# Designing a minibinder against a Thermosporothrix steroid delta-isomerase

A phenylalanine on the last helix of the Thermosporothrix steroid delta-isomerase sat amid leucines, prolines and valines, forming a largely nonpolar site. A helical minibinder of 85 residues was edited against this surface. All structures and outcomes here are model predictions, untested by experiment.

Target: MLSPEQIRAIIESYIHVNNTLDTEGFVNLFAKDAAFYYVAETSPIIGEAATRQIAEQSIIPFREMHVTINRLFFVANGAAMFYTAQMTTQSGQSITSDGIDVFELNEEGKIQSIRFFLDPENFAGLVA

Starting binder: SLVDLVYAAFNKAMKLVKKGLGNLTEKEQDDYNLYKFAFNLAIHFVAAKAPPKKFKKFKKKVEKAVKKGDVDKAEKLLNDFIGSL

Here is the predicted structure of the unmutated complex.
Amino acid sequence: MLSPEQIRAIIESYIHVNNTLDTEGFVNLFAKDAAFYYVAETSPIIGEAATRQIAEQSIIPFREMHVTINRLFFVANGAAMFYTAQMTTQSGQSITSDGIDVFELNEEGKIQSIRFFLDPENFAGLVA
Amino acid sequence: SLVDLVYAAFNKAMKLVKKGLGNLTEKEQDDYNLYKFAFNLAIHFVAAKAPPKKFKKFKKKVEKAVKKGDVDKAEKLLNDFIGSL
Repeated sequence: MLSPEQIRAIIESYIHVNNTLDTEGFVNLFAKDAAFYYVAETSPIIGEAATRQIAEQSIIPFREMHVTINRLFFVANGAAMFYTAQMTTQSGQSITSDGIDVFELNEEGKIQSIRFFLDPENFAGLVA
Repeated sequence: SLVDLVYAAFNKAMKLVKKGLGNLTEKEQDDYNLYKFAFNLAIHFVAAKAPPKKFKKFKKKVEKAVKKGDVDKAEKLLNDFIGSL
């Protein structure tokens, strides 16, 4: 059973790899069979190759990323994170989006699952 | 709407696919990555209405069509998928 301090440290590592645009670091935080759930999808995207694809898709378009934890809500071996993300595209366009990520961690301290809660319409300006 | 976002991102990405992904300037590659990000994000939320096996099959077929530069097939696949929801 992970302590709240251990859970926070893992989530702060997740924030750090996003804020440093570190694709390899991102992949290394996840279990090999980690599951990614979009808010409305009941079937997750699973596996190390899928984790790498998600990391690259989320990182490559941006030259700056600043994710701030607004609040953490701890549960057994997990947490819900309310965050704000400020992002700058390669061309210099700024986007801000808030959301909630819900983490499940395994006994090895890897992210076993993550569930995204965000409004994709926040990104409509990127394709206007 | 979310479906509007899907099509807006898709259409901008397909213009670059028509040009040939190997022929993109650095700026055009950045744009493609951005449009692909927006499309992939939006389509996962729209796909919540679809059976997961159907959405997985759709993703595989679109990726294959795009790799071959077959914009007409990719567009038909998207129209069929959205129309089936």

The binder's second helix lay across the site, while its first ran beside the target's last helix. Each round changed one binder residue in the running best, initially the starting design.

## Round 1: L to A at position 34

Binder L34, in helix 2, packed against target P61, T89 and L126. With alanine, the design ranked far worse and could not be placed reliably. A methyl group probably left too much of this nonpolar space empty.

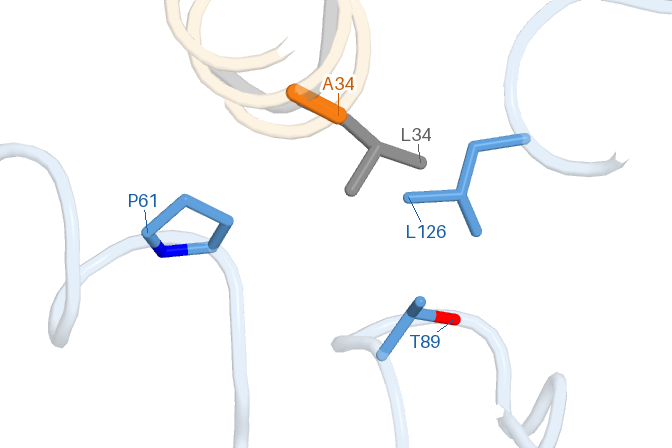
L to A at position 34, overlaid on the earlier pose, with the old side chain gray, the new one orange and target P61, T89 and L126 blue. These views use one predicted model apiece and draw its polar contacts as dashes; only those that persist from model to model count as bonds in the text.

## Round 2: F to Y at position 45

Further along helix 2, F45 rested on target Y38, V39, L118 and P120. Tyrosine left the ranking essentially unchanged and was not kept. It preserved the packing and added hydrogen bonds to the target backbone at F116 and L118, perhaps only repaying the cost of taking its hydroxyl out of water.

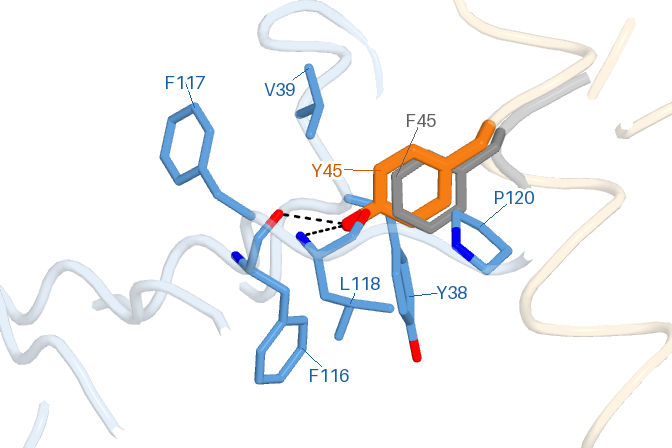
F to Y at position 45, with target Y38, V39, F116, F117, L118 and P120.

## Round 3: A to M at position 8

In helix 1, A8 lay against target V127. The modelled interface deteriorated with methionine. The longer side chain still met only V127, suggesting added bulk with nowhere useful to go.

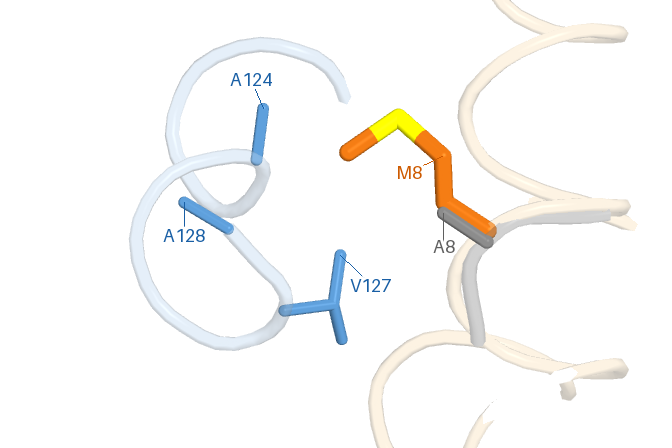
A to M at position 8, with target A124, V127 and A128.

## Round 4: F to H at position 37

Binder F37, in helix 2, nestled among target S58, P61, F62, F123 and L126. Histidine was predicted to diminish binding sharply, and no dependable pose emerged. Its smaller, polar ring was probably a poor match for this mostly hydrophobic pocket.

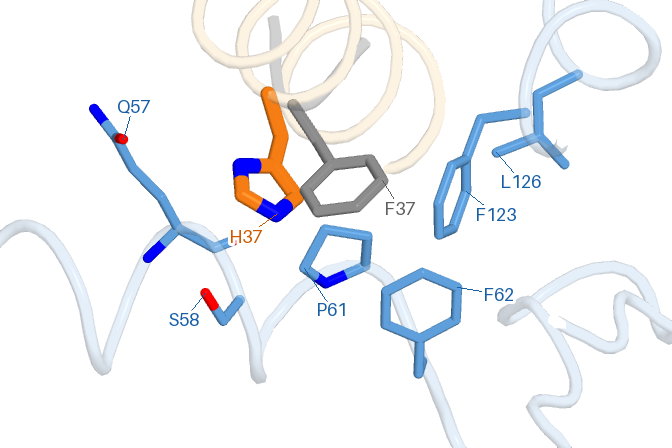
F to H at position 37, overlaid on the earlier pose, with target Q57, S58, P61, F62, F123 and L126.

## Round 5: K to Y at position 12

K12 reached from helix 1 to target V127. Tyrosine ranked much worse, leaving the binder's placement uncertain. A rigid ring may have been unable to bend around the target's C-terminus as lysine could.

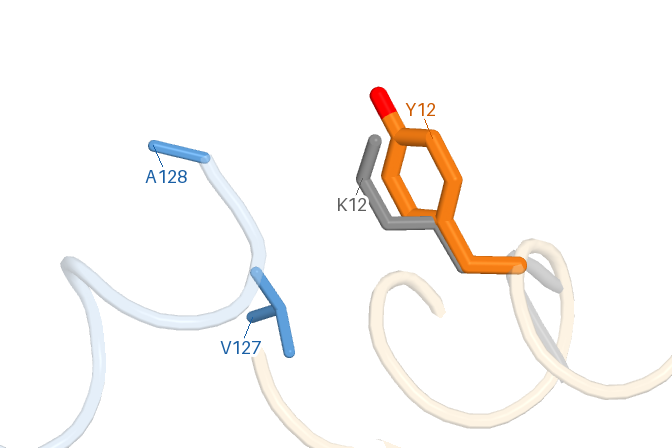
K to Y at position 12, overlaid on the earlier pose, with target V127 and A128.

## Round 6: S to N at position 1

The binder's first residue only grazed target E121. Predicted affinity was about the same with asparagine, which was not retained. N1 hydrogen-bonded to E121 through its backbone, an interaction needing no particular side chain.

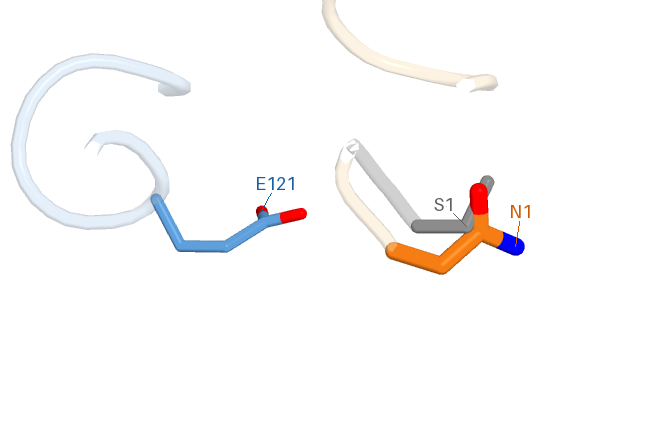
S to N at position 1, with target E121.

## Round 7: G to D at position 22

G22 sat in a binder loop, without lasting target contact. Aspartate ranked better, and this variant became the running best. D22 made no persistent contact either, so the contacts did not explain the gain; an effect on loop shape or overall charge was possible.

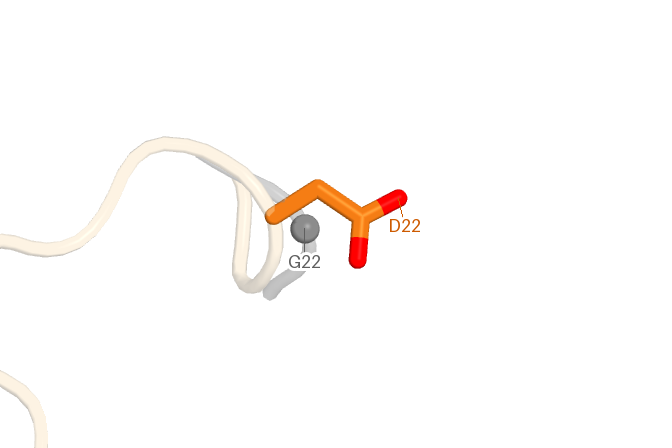
G to D at position 22, with no target residue near enough to draw.

## Round 8: D to Y at position 30

Early in helix 2, D30 leaned on target Q90. Tyrosine was predicted to destabilize the complex severely, and its docking was unresolved. The large ring may have crowded the loop carrying Q90.

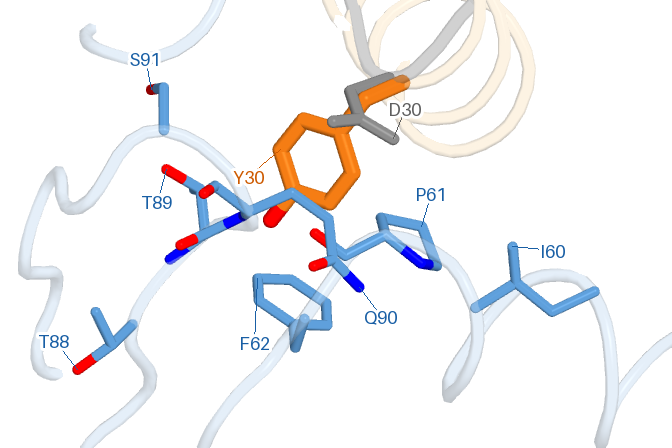
D to Y at position 30, overlaid on the earlier pose, with target I60, P61, F62 and T88 through S91.

## Round 9: F to L at position 37

Binder F37 occupied the pocket lined by target P61, F62 and F123. With leucine, predicted affinity was far lower and no reliable pose was found. Together with histidine, this suggested that neither a ring nor hydrophobicity sufficed alone: the pocket appeared to need a broad, nonpolar face.

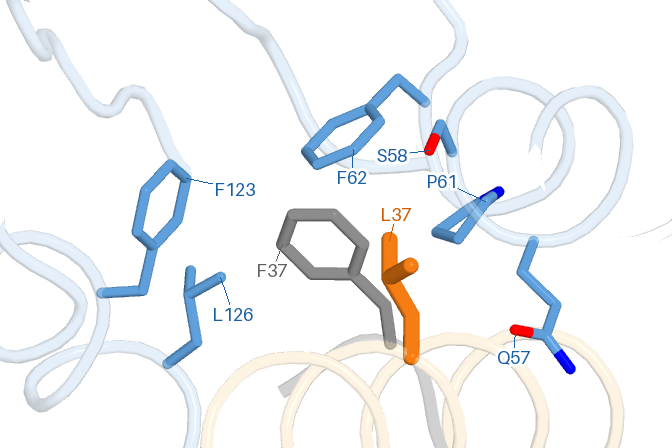
F to L at position 37, overlaid on the earlier pose, with target Q57, S58, P61, F62, F123 and L126.

## Round 10: F to L at position 45

The ring of binder F45 spanned target Y38, V39, L118 and P120. Leucine ranked worse. It held V39 and P120 but lost Y38 and L118, while binder F37 slipped off target L126. Since tyrosine was tolerated, the reach of a six-membered ring probably mattered here.

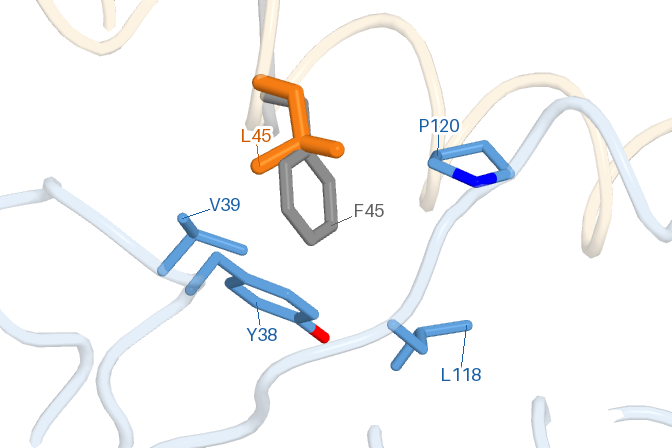
F to L at position 45, with target Y38, V39, L118 and P120.

## Round 11: A to S at position 9

A9, in helix 1, lightly brushed target V127. The modelled interface was little affected by serine, and alanine stayed. S9 was equally peripheral, which likely made its hydroxyl unimportant.

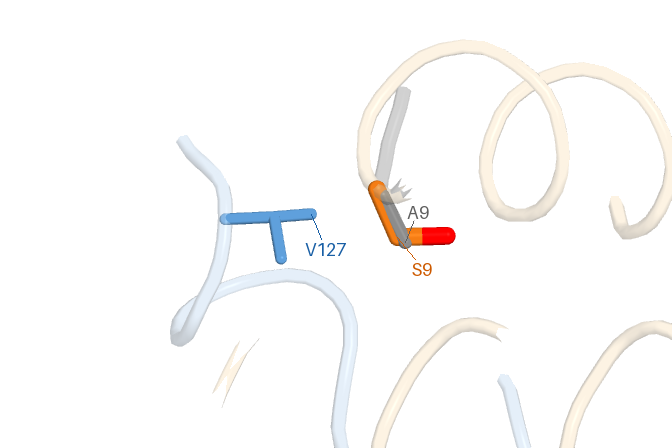
A to S at position 9, with target V127.

## Round 12: E to D at position 63

In helix 3, E63 made glancing contact with target Q53. Aspartate ranked about level and was set aside. The shorter acid no longer reached the target consistently, implying that the contact had contributed little.

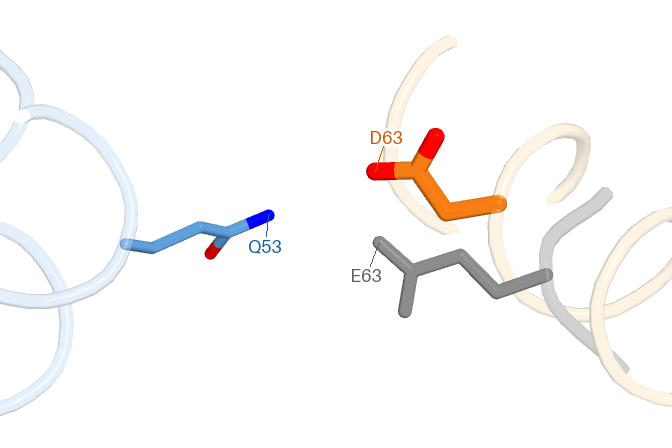
E to D at position 63, with target Q53.

## Round 13: L to E at position 5

L5, in helix 1, covered target P120 and A124. Glutamate was predicted to diminish binding. E5 merely skimmed target A124 and G125, the backbone hydrogen bonds from binder S1 and L2 to target E121 disappeared, and binder F37 left target S58. Binder K12 gained a hydrogen bond to the target backbone at V127, and binder F55 met target E41, but these apparently could not offset the lost packing and anchoring.

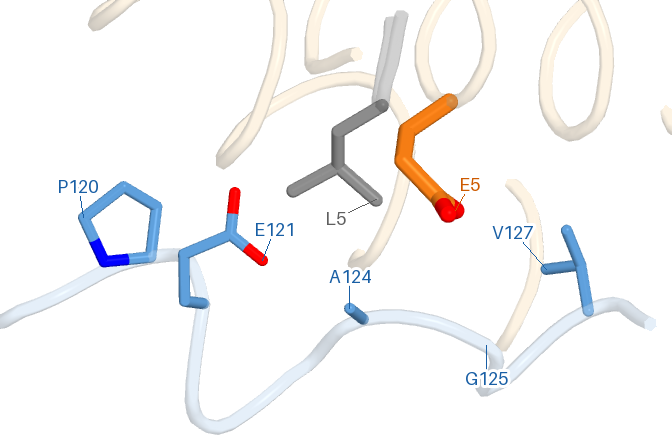
L to E at position 5, with target P120, E121, A124, G125 and V127.

## Round 14: H to Y at position 44

Binder H44, in helix 2, lay against target Y38 and I45. The modelled interface deteriorated with tyrosine. Its partners were unchanged, so the contacts offered no explanation, though the larger ring may have fitted less comfortably.

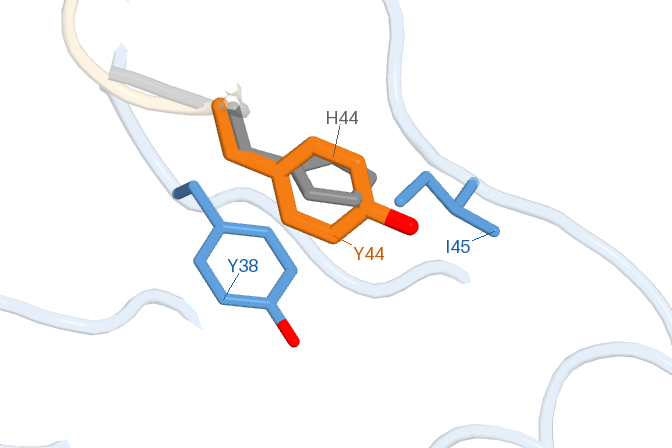
H to Y at position 44, with target Y38 and I45.

## Round 15: A to F at position 8

In the running best, binder A8 only just reached target V127. Phenylalanine ranked far worse and yielded no trustworthy pose. As with methionine, there seemed to be too little room between the helices, and a rigid ring could adapt even less.

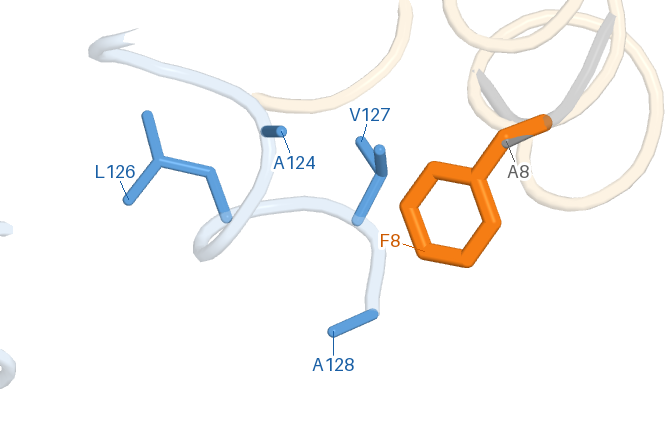
A to F at position 8, overlaid on the earlier pose, with target A124, L126, V127 and A128.

## Round 16: L to K at position 5

Binder L5 sat on target P120 and A124, close to the acidic E121. Predicted affinity was lower with lysine. K5 kept A124 and formed a salt bridge with E121; binder A9, F55 and K59 also gained contacts, K59 through a salt bridge with target E41. However, K5 left P120, and hydrogen bonds were lost from binder S1 and L2 to target E121 and from binder K12 to the target backbone at A128. Both charges thus fared poorly, pointing to a need for nonpolar packing.

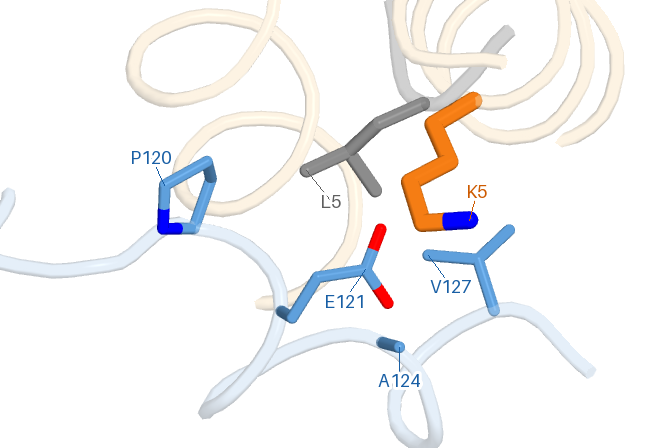
L to K at position 5, with target P120, E121, A124 and V127.

## Round 17: L to F at position 34

Binder L34 fitted between target P61, T89 and L126. Phenylalanine was predicted to destabilize the complex greatly, leaving no credible placement. With alanine also disfavored, the space appeared closely matched to leucine in size and shape.

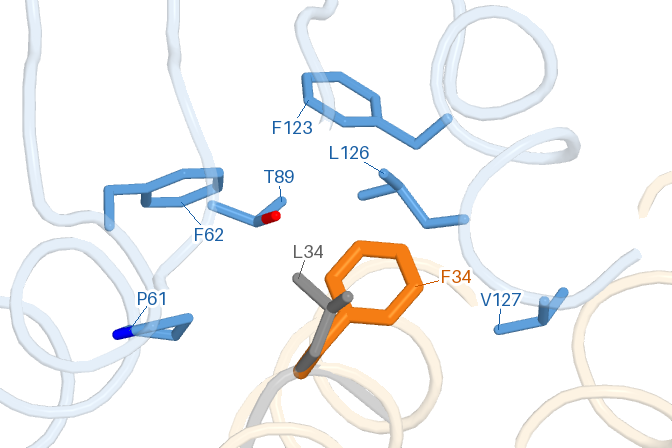
L to F at position 34, overlaid on the earlier pose, with target P61, F62, T89, F123, L126 and V127.

## Round 18: A to I at position 38

Binder A38, in helix 2, scarcely reached target V127. Isoleucine was predicted to boost binding and joined D22 in the running best. I38 packed against target F123, L126 and V127, probably filling a hydrophobic gap. This seemed to outweigh the loss of binder F37's contact with L126 and binder K12's hydrogen bond to the target backbone at A128.

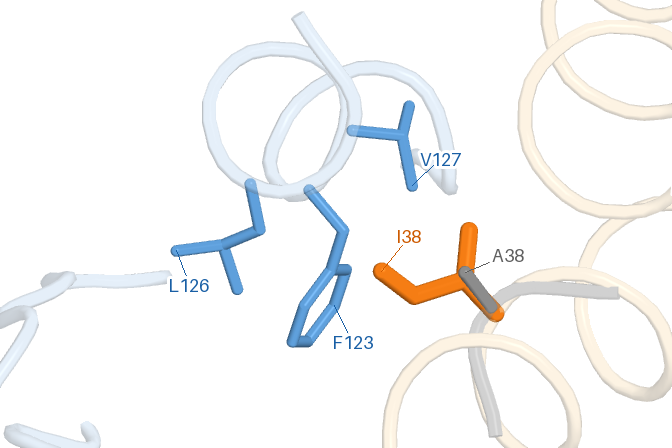
A to I at position 38, with target F123, L126 and V127.

## Round 19: N to L at position 33

N33, in helix 2, rested on target I60. Leucine ranked worse and was discarded. It made only faint contact with target I60 and P61, so its hydrophobic surface probably found little to bury itself against.

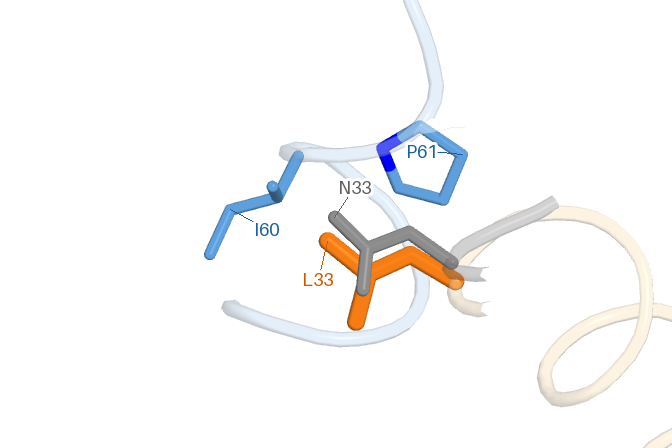
N to L at position 33, with target I60 and P61.

## What this target wants from a binder

The overall best design carried G to D at position 22 and A to I at position 38. It ranked far better than the start, with a confidently modelled interface.

Final binder: SLVDLVYAAFNKAMKLVKKGLDNLTEKEQDDYNLYKFIFNLAIHFVAAKAPPKKFKKFKKKVEKAVKKGDVDKAEKLLNDFIGSL

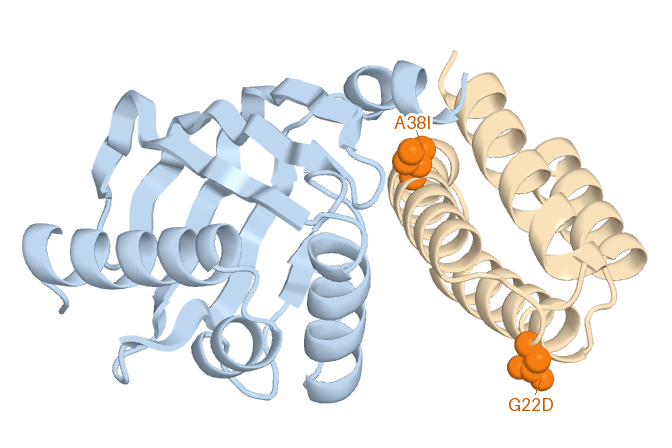
The final complex, with the target pale blue, the binder pale orange and the changed side chains as orange spheres.

The predictions favored a closely fitted hydrophobic stripe along binder helix 2: leucine at 34 against target P61, T89 and L126; phenylalanine at 37 beside target F62 and F123; isoleucine at 38 against target F123, L126 and V127; and phenylalanine or tyrosine at 45 over target Y38, V39, L118 and P120. Binder L2 and L41 also packed against the site but were never varied.

On helix 1, the models preferred leucine at 5 and a small residue at 8, with the binder's N-terminal backbone hydrogen-bonded to target E121. Aspartate was favored at loop position 22 for unclear reasons, while binder positions 1, 9 and 63 tolerated conservative edits.

The predictions argued against charge at binder position 5, bulk at 8, a much smaller or larger residue at 34, and smaller residues at 37 or 45. They also disfavored tyrosine in place of binder K12, D30 or H44, and leucine in place of N33. Added hydrophobic bulk was favored only where it appeared to fill an existing gap.